Biochemist: The target is a NUDIX hydrolase from Actinomycetes: MDPVHAVPAPSVFVTVAQPTDDGRLLVGRMAPSTAAPGRWQLPGGTIEPTQRSGTTLDMDELRRHAAKELAEEVGRDVPAEDPELWMVTRGDKGNVGLHFRTRPCPADTLTEQYTALVCAESAQGRTPELDRIAFIRSNADVAGLGGRIADFLSVLAARHAATGTTGQAYVREAVDVGQARRRP

The starting nanobody is: QVQLQESGGGLVQAGGSLRLSCAASEHTSSVYLFGWFRQAPGKEREFVAAIGLYTGNTYYADSVKGRFTISRDNAKRTQYLQMSSLKPEDTAVYYCAAILASPYNTFPGIFEYWGQGTQVTVSS

Backbone model:
Amino acid sequence: MDPVHAVPAPSVFVTVAQPTDDGRLLVGRMAPSTAAPGRWQLPGGTIEPTQRSGTTLDMDELRRHAAKELAEEVGRDVPAEDPELWMVTRGDKGNVGLHFRTRPCPADTLTEQYTALVCAESAQGRTPELDRIAFIRSNADVAGLGGRIADFLSVLAARHAATGTTGQAYVREAVDVGQARRRP
Amino acid sequence: QVQLQESGGGLVQAGGSLRLSCAASEHTSSVYLFGWFRQAPGKEREFVAAIGLYTGNTYYADSVKGRFTISRDNAKRTQYLQMSSLKPEDTAVYYCAAILASPYNTFPGIFEYWGQGTQVTVSS
């Protein structure tokens, strides 16, 4: 038990960058029933406080969490060991994003898997956490999505575009999204 | 415009089998899933099975898993629902459906095209 009264820890979240085989990146729009309605982002979710309260996060657990989020939000099943840590961001409110990247997948396959997920959730009386998906190539496409954009998305889109289709470079640098958004 | 035509419905004894067919009237290159739904009298339409155009993956409602098999013949633009071990509670109008998505960055179109339905009646 923490000897200091519950000091708020910074929120930690995981996302999954799912590239297409033609150089695009999967994004999704948060459904009306979620905490961030209408916001475009990568698939992902928050790590529960009890999992990270005073303990070191296991990288294998983080990879598994990333794979789980991709399956739950997009219907894309990947082996738990496939996601690799790609970028770390710190948002304007101090929240930390752990952004993983998976192997490329054709956009039509991803669209089919997402459509099947939506169908299955509807059959169970549920709505999907992402009510739309899209594929972006660069920051120019981010501007065209319309609506609210997660603070990390422009930074990740720029990074994705800069590394091209051969982007296997592993990046461990933390990026302050507040500074990136003040660029020219 | 895609038109879907079901066939193969009818009356069958409990424990029996039927095969439903669904043919598309034209090219279906924008379809991501083909599916079957059913509606029993006084009940909401419910999902039965679907097959993915790009992966071939199949999906089933729990109530039919292990008894029904969906398949597709791409050359004939036809999908099939093989129903086995039929029960009286499988009695319903069965609808074929095509599930589309926009080629642009918009929400995938769910349940855009439907057939007229075919009656399946399972007698005890």

Structural biologist: All the structures and changes in binding here come from computation, not measurement.

Biochemist: Numbering each chain sequentially, what does valine in place of the binder's Ile110 do?

Structural biologist: Predicted affinity decreases. Ile110, in CDR3, rests against target Val118, while valine, one carbon shorter, makes no lasting contact and probably cannot reach.

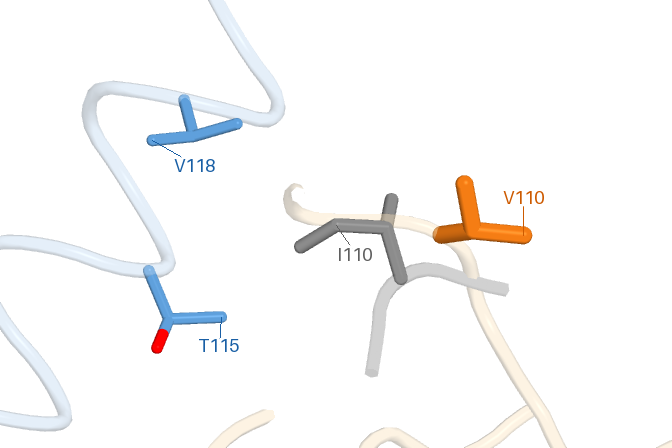
Valine (orange) replaces binder Ile110 (gray) near target Thr115 and Val118 (blue). Throughout, dashed lines are the polar contacts of just the one model drawn; the text follows the consensus of the predictions, so the two can differ.

Biochemist: And glycine in place of Leu100 in CDR3?

Structural biologist: This variant is predicted to bind more tightly and becomes the parent. Neither residue holds a contact with the target, but the binder shifts, and its framework Phe47 leaves target Ala123. The contacts don't explain the gain; glycine may let the loop settle differently.

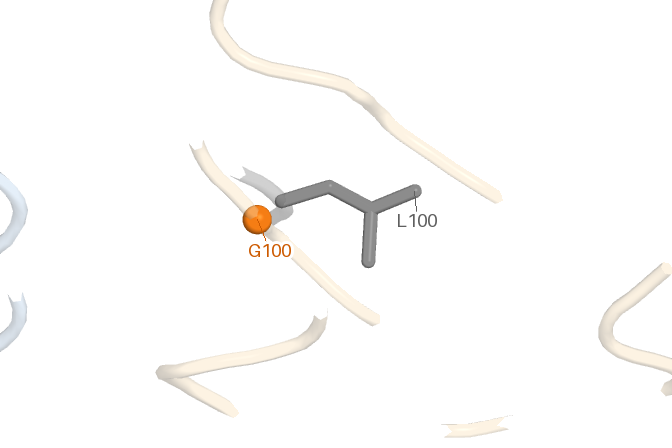
Glycine replaces binder Leu100, with no target residue near enough to show.

Biochemist: What about arginine in place of Leu53 in CDR2?

Structural biologist: Predicted affinity is higher, so the edit is kept. Both residues make a backbone hydrogen bond to target Glu112. The benefit may be indirect, since binder Pro103 now nestles against target Thr111, Ile133 and Phe135.

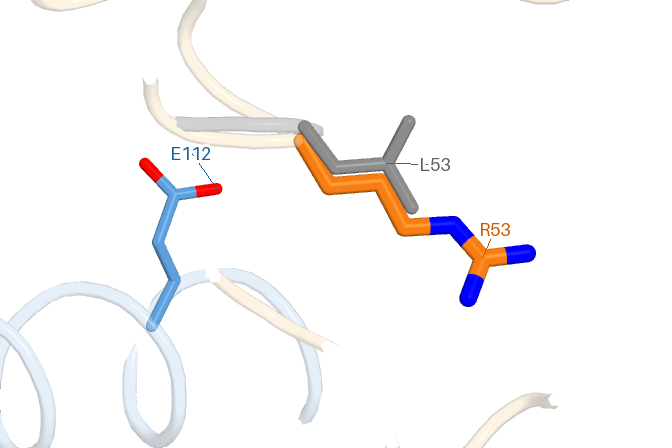
Arginine replaces binder Leu53 beside target Glu112.

Biochemist: Next door, aspartate in place of Tyr54?

Structural biologist: Predicted affinity decreases sharply. Tyr54 lies against target Asp108 and makes a backbone hydrogen bond to Glu112. Aspartate does neither, and binder Arg53 and Thr55 lose their backbone bonds to that glutamate too, although new contacts form elsewhere. The acidic patch plausibly repels another carboxylate.

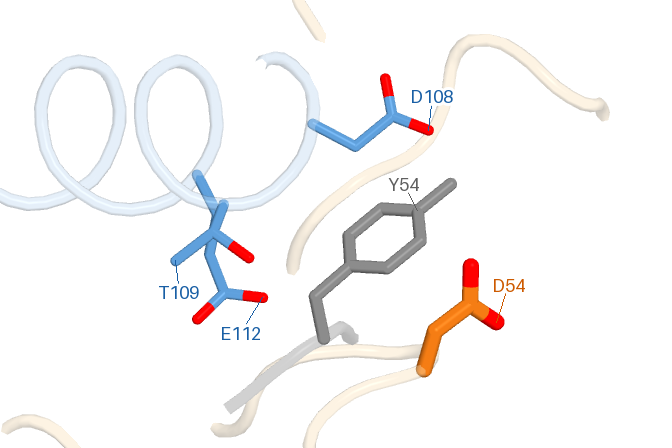
Aspartate replaces binder Tyr54 near target Asp108, Thr109 and Glu112.

Biochemist: How does asparagine in place of Tyr54 fare?

Structural biologist: It is computed to be strongly unfavorable, and the binder cannot be placed reliably on the target. Asparagine is neutral, which suggests that losing the aromatic ring matters apart from charge.

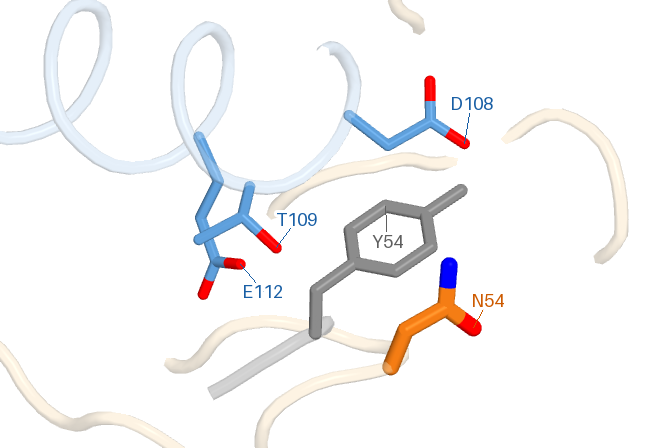
Asparagine replaces binder Tyr54, shown with target Asp108, Thr109 and Glu112.

Biochemist: Take isoleucine in place of Tyr32 together with leucine in place of Pro103.

Structural biologist: Predicted affinity is far lower. In CDR1, isoleucine still touches target Thr111 and Glu112 but lacks tyrosine's hydrogen bond to Asp108. In CDR3, leucine gives up proline's packing and its backbone bond to target Ala134. The binder shifts, and neither edit can be blamed alone.

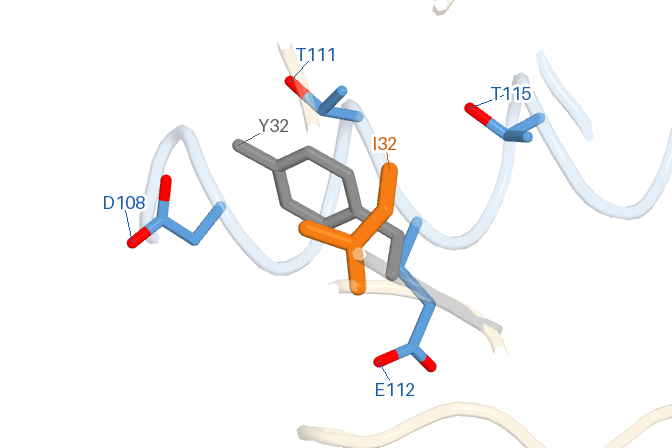
Isoleucine replaces binder Tyr32 among target Asp108, Thr111, Glu112 and Thr115.

Biochemist: And serine in place of Arg53, with valine in place of Pro103?

Structural biologist: The pair is predicted to bind much more weakly. Serine only grazes target Glu112, without the backbone bond, and valine just brushes target Ile133. As the binder moves, its Ile99 and Ile110 leave target Cys119 and Thr115, respectively. Either edit could be responsible.

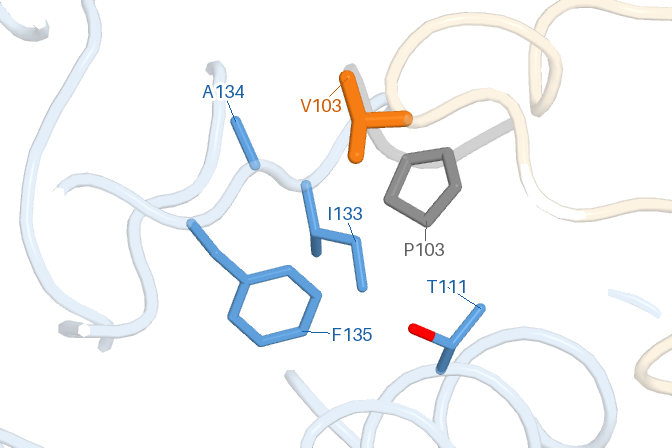
Valine replaces binder Pro103 near target Thr111, Ile133, Ala134 and Phe135.

Biochemist: What does isoleucine in place of Pro103 do by itself?

Structural biologist: Predicted affinity is essentially unchanged, and the parent keeps proline. Isoleucine lacks the backbone bond but sits against target Thr111, Ala134 and Phe135, so its nonpolar packing apparently compensates.

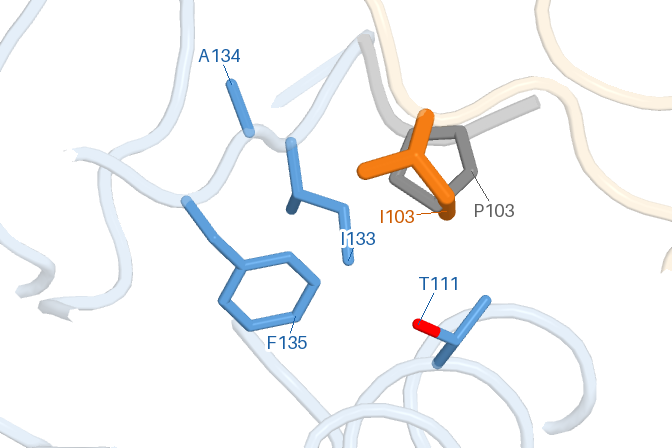
Isoleucine replaces binder Pro103 beside target Thr111, Ile133, Ala134 and Phe135.

Biochemist: Back in CDR2, glutamine in place of Thr55?

Structural biologist: Predicted affinity decreases greatly. Threonine touches target Thr109 and grips Glu112 through both backbone and side-chain hydrogen bonds. The longer glutamine keeps the backbone bond, but its side chain bonds to target Gln113 instead. The binder shifts, and its Pro103 loses its packing.

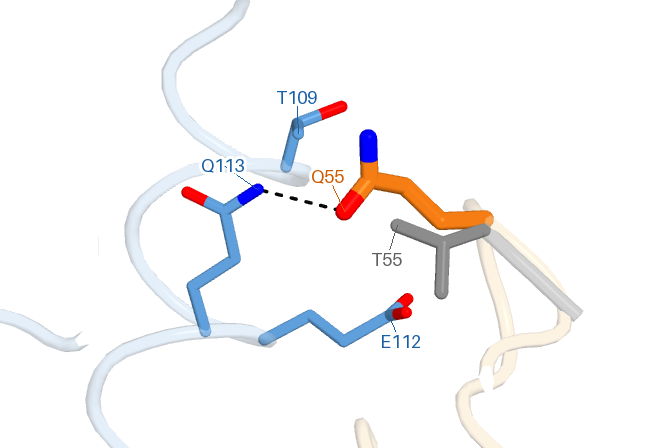
Glutamine replaces binder Thr55 near target Thr109, Glu112 and Gln113.

Biochemist: What happens with glutamate in place of Tyr54?

Structural biologist: That is computed to be highly unfavorable. This position's contacts with target Asp108 and Glu112 vanish, and binder Pro103 leaves target Thr111. As with aspartate and asparagine, a polar side chain seems a poor substitute for the ring.

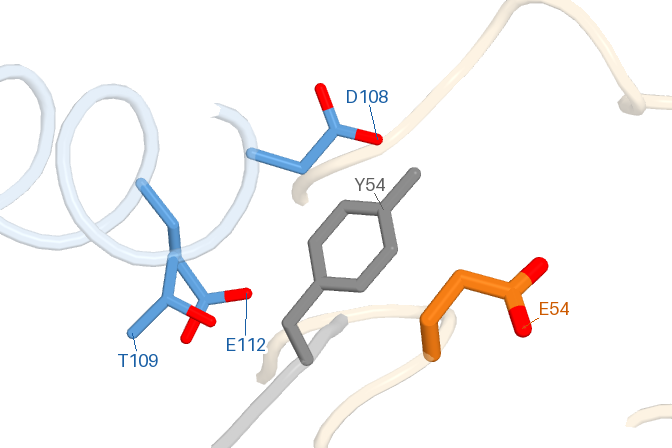
Glutamate replaces binder Tyr54 beside target Asp108, Thr109 and Glu112.

Biochemist: And asparagine in place of Thr55?

Structural biologist: Predicted affinity is much lower. Asparagine retains both kinds of hydrogen bond to target Glu112 and loses only the contact with Thr109, which hardly explains so large a drop. Threonine's compact, branched shape may fit better than either amide.

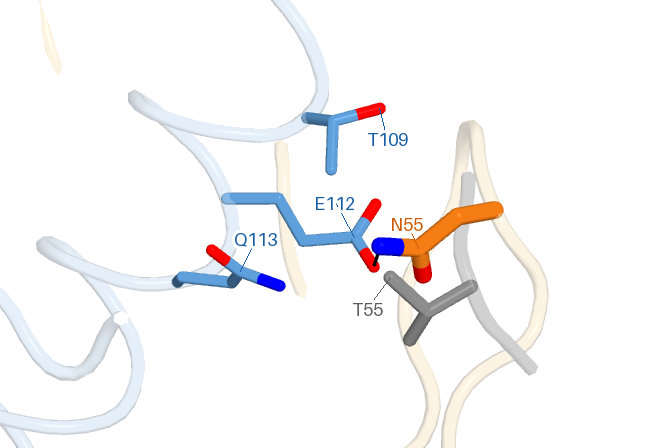
Asparagine replaces binder Thr55 near target Thr109, Glu112 and Gln113.

Biochemist: In CDR3, aspartate in place of Pro103, plus isoleucine in place of Thr106?

Structural biologist: This variant is predicted to bind far more weakly. Aspartate loses proline's contacts and merely skims target Arg132, while position 106 stays peripheral. The binder shifts, losing contacts through its Ile99 and Ile110. A charge may suit proline's largely nonpolar site poorly, though the edits aren't separated.

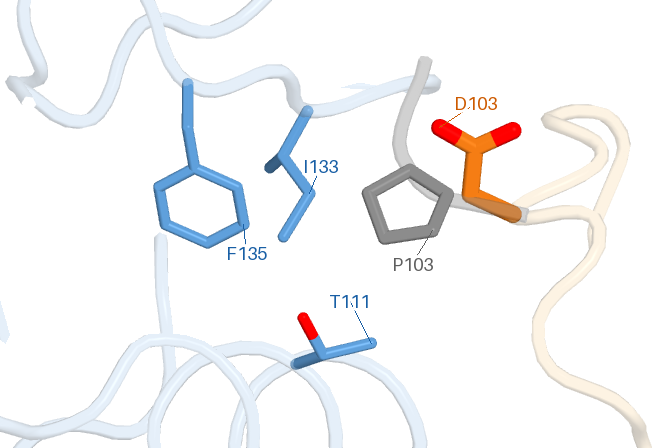
Aspartate replaces binder Pro103 near target Thr111, Ile133 and Phe135.

Biochemist: How about leucine in place of Ala101, with glycine in place of Phe107?

Structural biologist: Predicted affinity increases, and this variant becomes the parent. Alanine scarcely reaches the target, whereas leucine meets its Thr111, Tyr114 and Ile133, plausibly filling a hydrophobic gap. Glycine trades phenylalanine's glancing contacts for a backbone hydrogen bond to target Arg132. Binder Tyr32 gains target Thr115 and binder Tyr104 gains target Trp40, although Pro103 loses its packing. The credit belongs to the two CDR3 edits jointly.

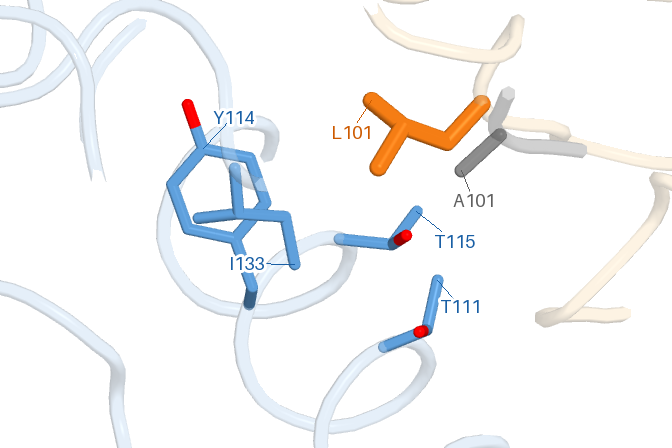
Leucine replaces binder Ala101 among target Thr111, Tyr114, Thr115 and Ile133.

Biochemist: In CDR1, tyrosine in place of Leu33?

Structural biologist: Predicted affinity decreases steeply. Tyrosine keeps leucine's contacts with target Thr115 and Ala116 and adds Glu112. However, binder Tyr32 loses its hydrogen bond to target Asp108, and binder Ile99 and Ile110 lose contacts too. The larger ring probably crowds the interface.

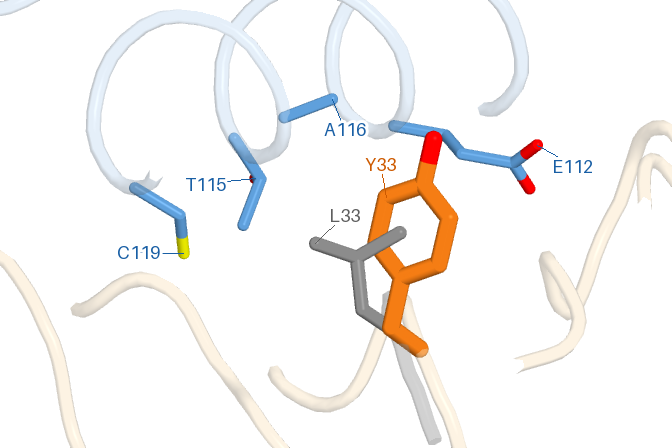
Tyrosine replaces binder Leu33 near target Glu112, Thr115, Ala116 and Cys119.

Biochemist: And histidine in place of Gly52 in CDR2?

Structural biologist: The edit is computed to be very unfavorable. Glycine lies just within reach of target Glu112; with histidine, the binder sits in a different orientation and the new residue only brushes target Thr115. There may be no room for a ring in the parent's arrangement.

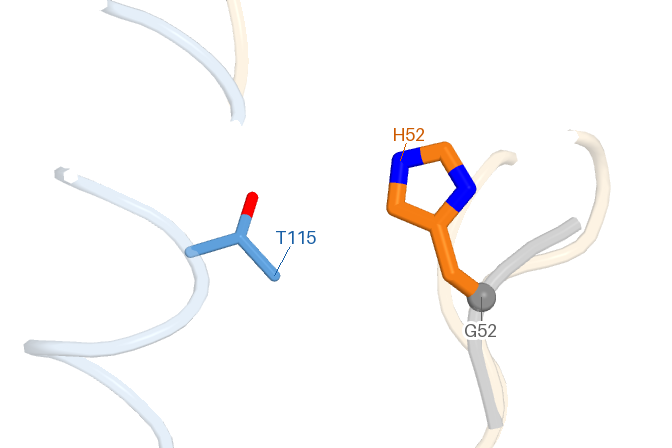
Histidine replaces binder Gly52 near target Thr115, with the parent overlaid on the new pose.

Biochemist: Which design comes out best overall?

Structural biologist: The one carrying Arg53, Gly100, Leu101 and Gly107. Its predicted affinity is far higher than the starting nanobody's, and its interface is modelled with confidence: QVQLQESGGGLVQAGGSLRLSCAASEHTSSVYLFGWFRQAPGKEREFVAAIGRYTGNTYYADSVKGRFTISRDNAKRTQYLQMSSLKPEDTAVYYCAAIGLSPYNTGPGIFEYWGQGTQVTVSS

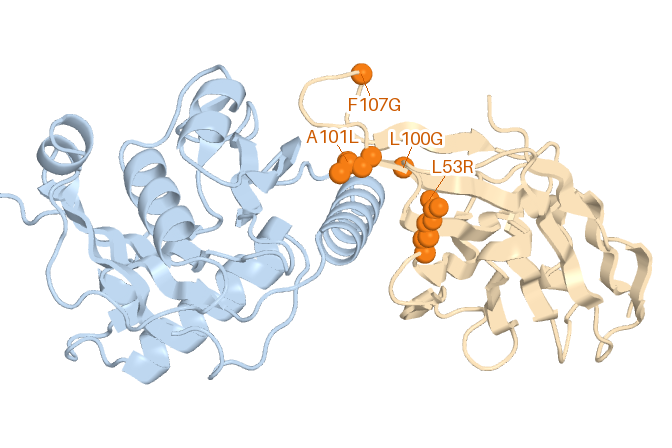
The final complex shows the target in pale blue and the binder in pale orange, with the changed side chains as orange spheres.

Biochemist: So what does this target want from a binder?

Structural biologist: The predictions favor covering the target's helix from Asp108 to Cys119 and the neighboring strand. At the helix's acidic end, they favor tyrosines at binder positions 32 and 54 and a compact threonine at 55, with residues 53 to 55 making backbone hydrogen bonds to target Glu112.

Farther along, they favor aliphatic side chains at binder Leu33, Ile99, Leu101 and Ile110, with Tyr59 against target Ala116. Binder Tyr104 and Gly107 make backbone bonds to target Arg132 on the strand. Arginine at binder position 53 and glycine at 100 seem to help indirectly, and 103 accepts proline or isoleucine.

In the binder, the predictions argue against acids or a small amide at 54, amides at 55, bulky rings at 33 or 52, and a shorter side chain at 110.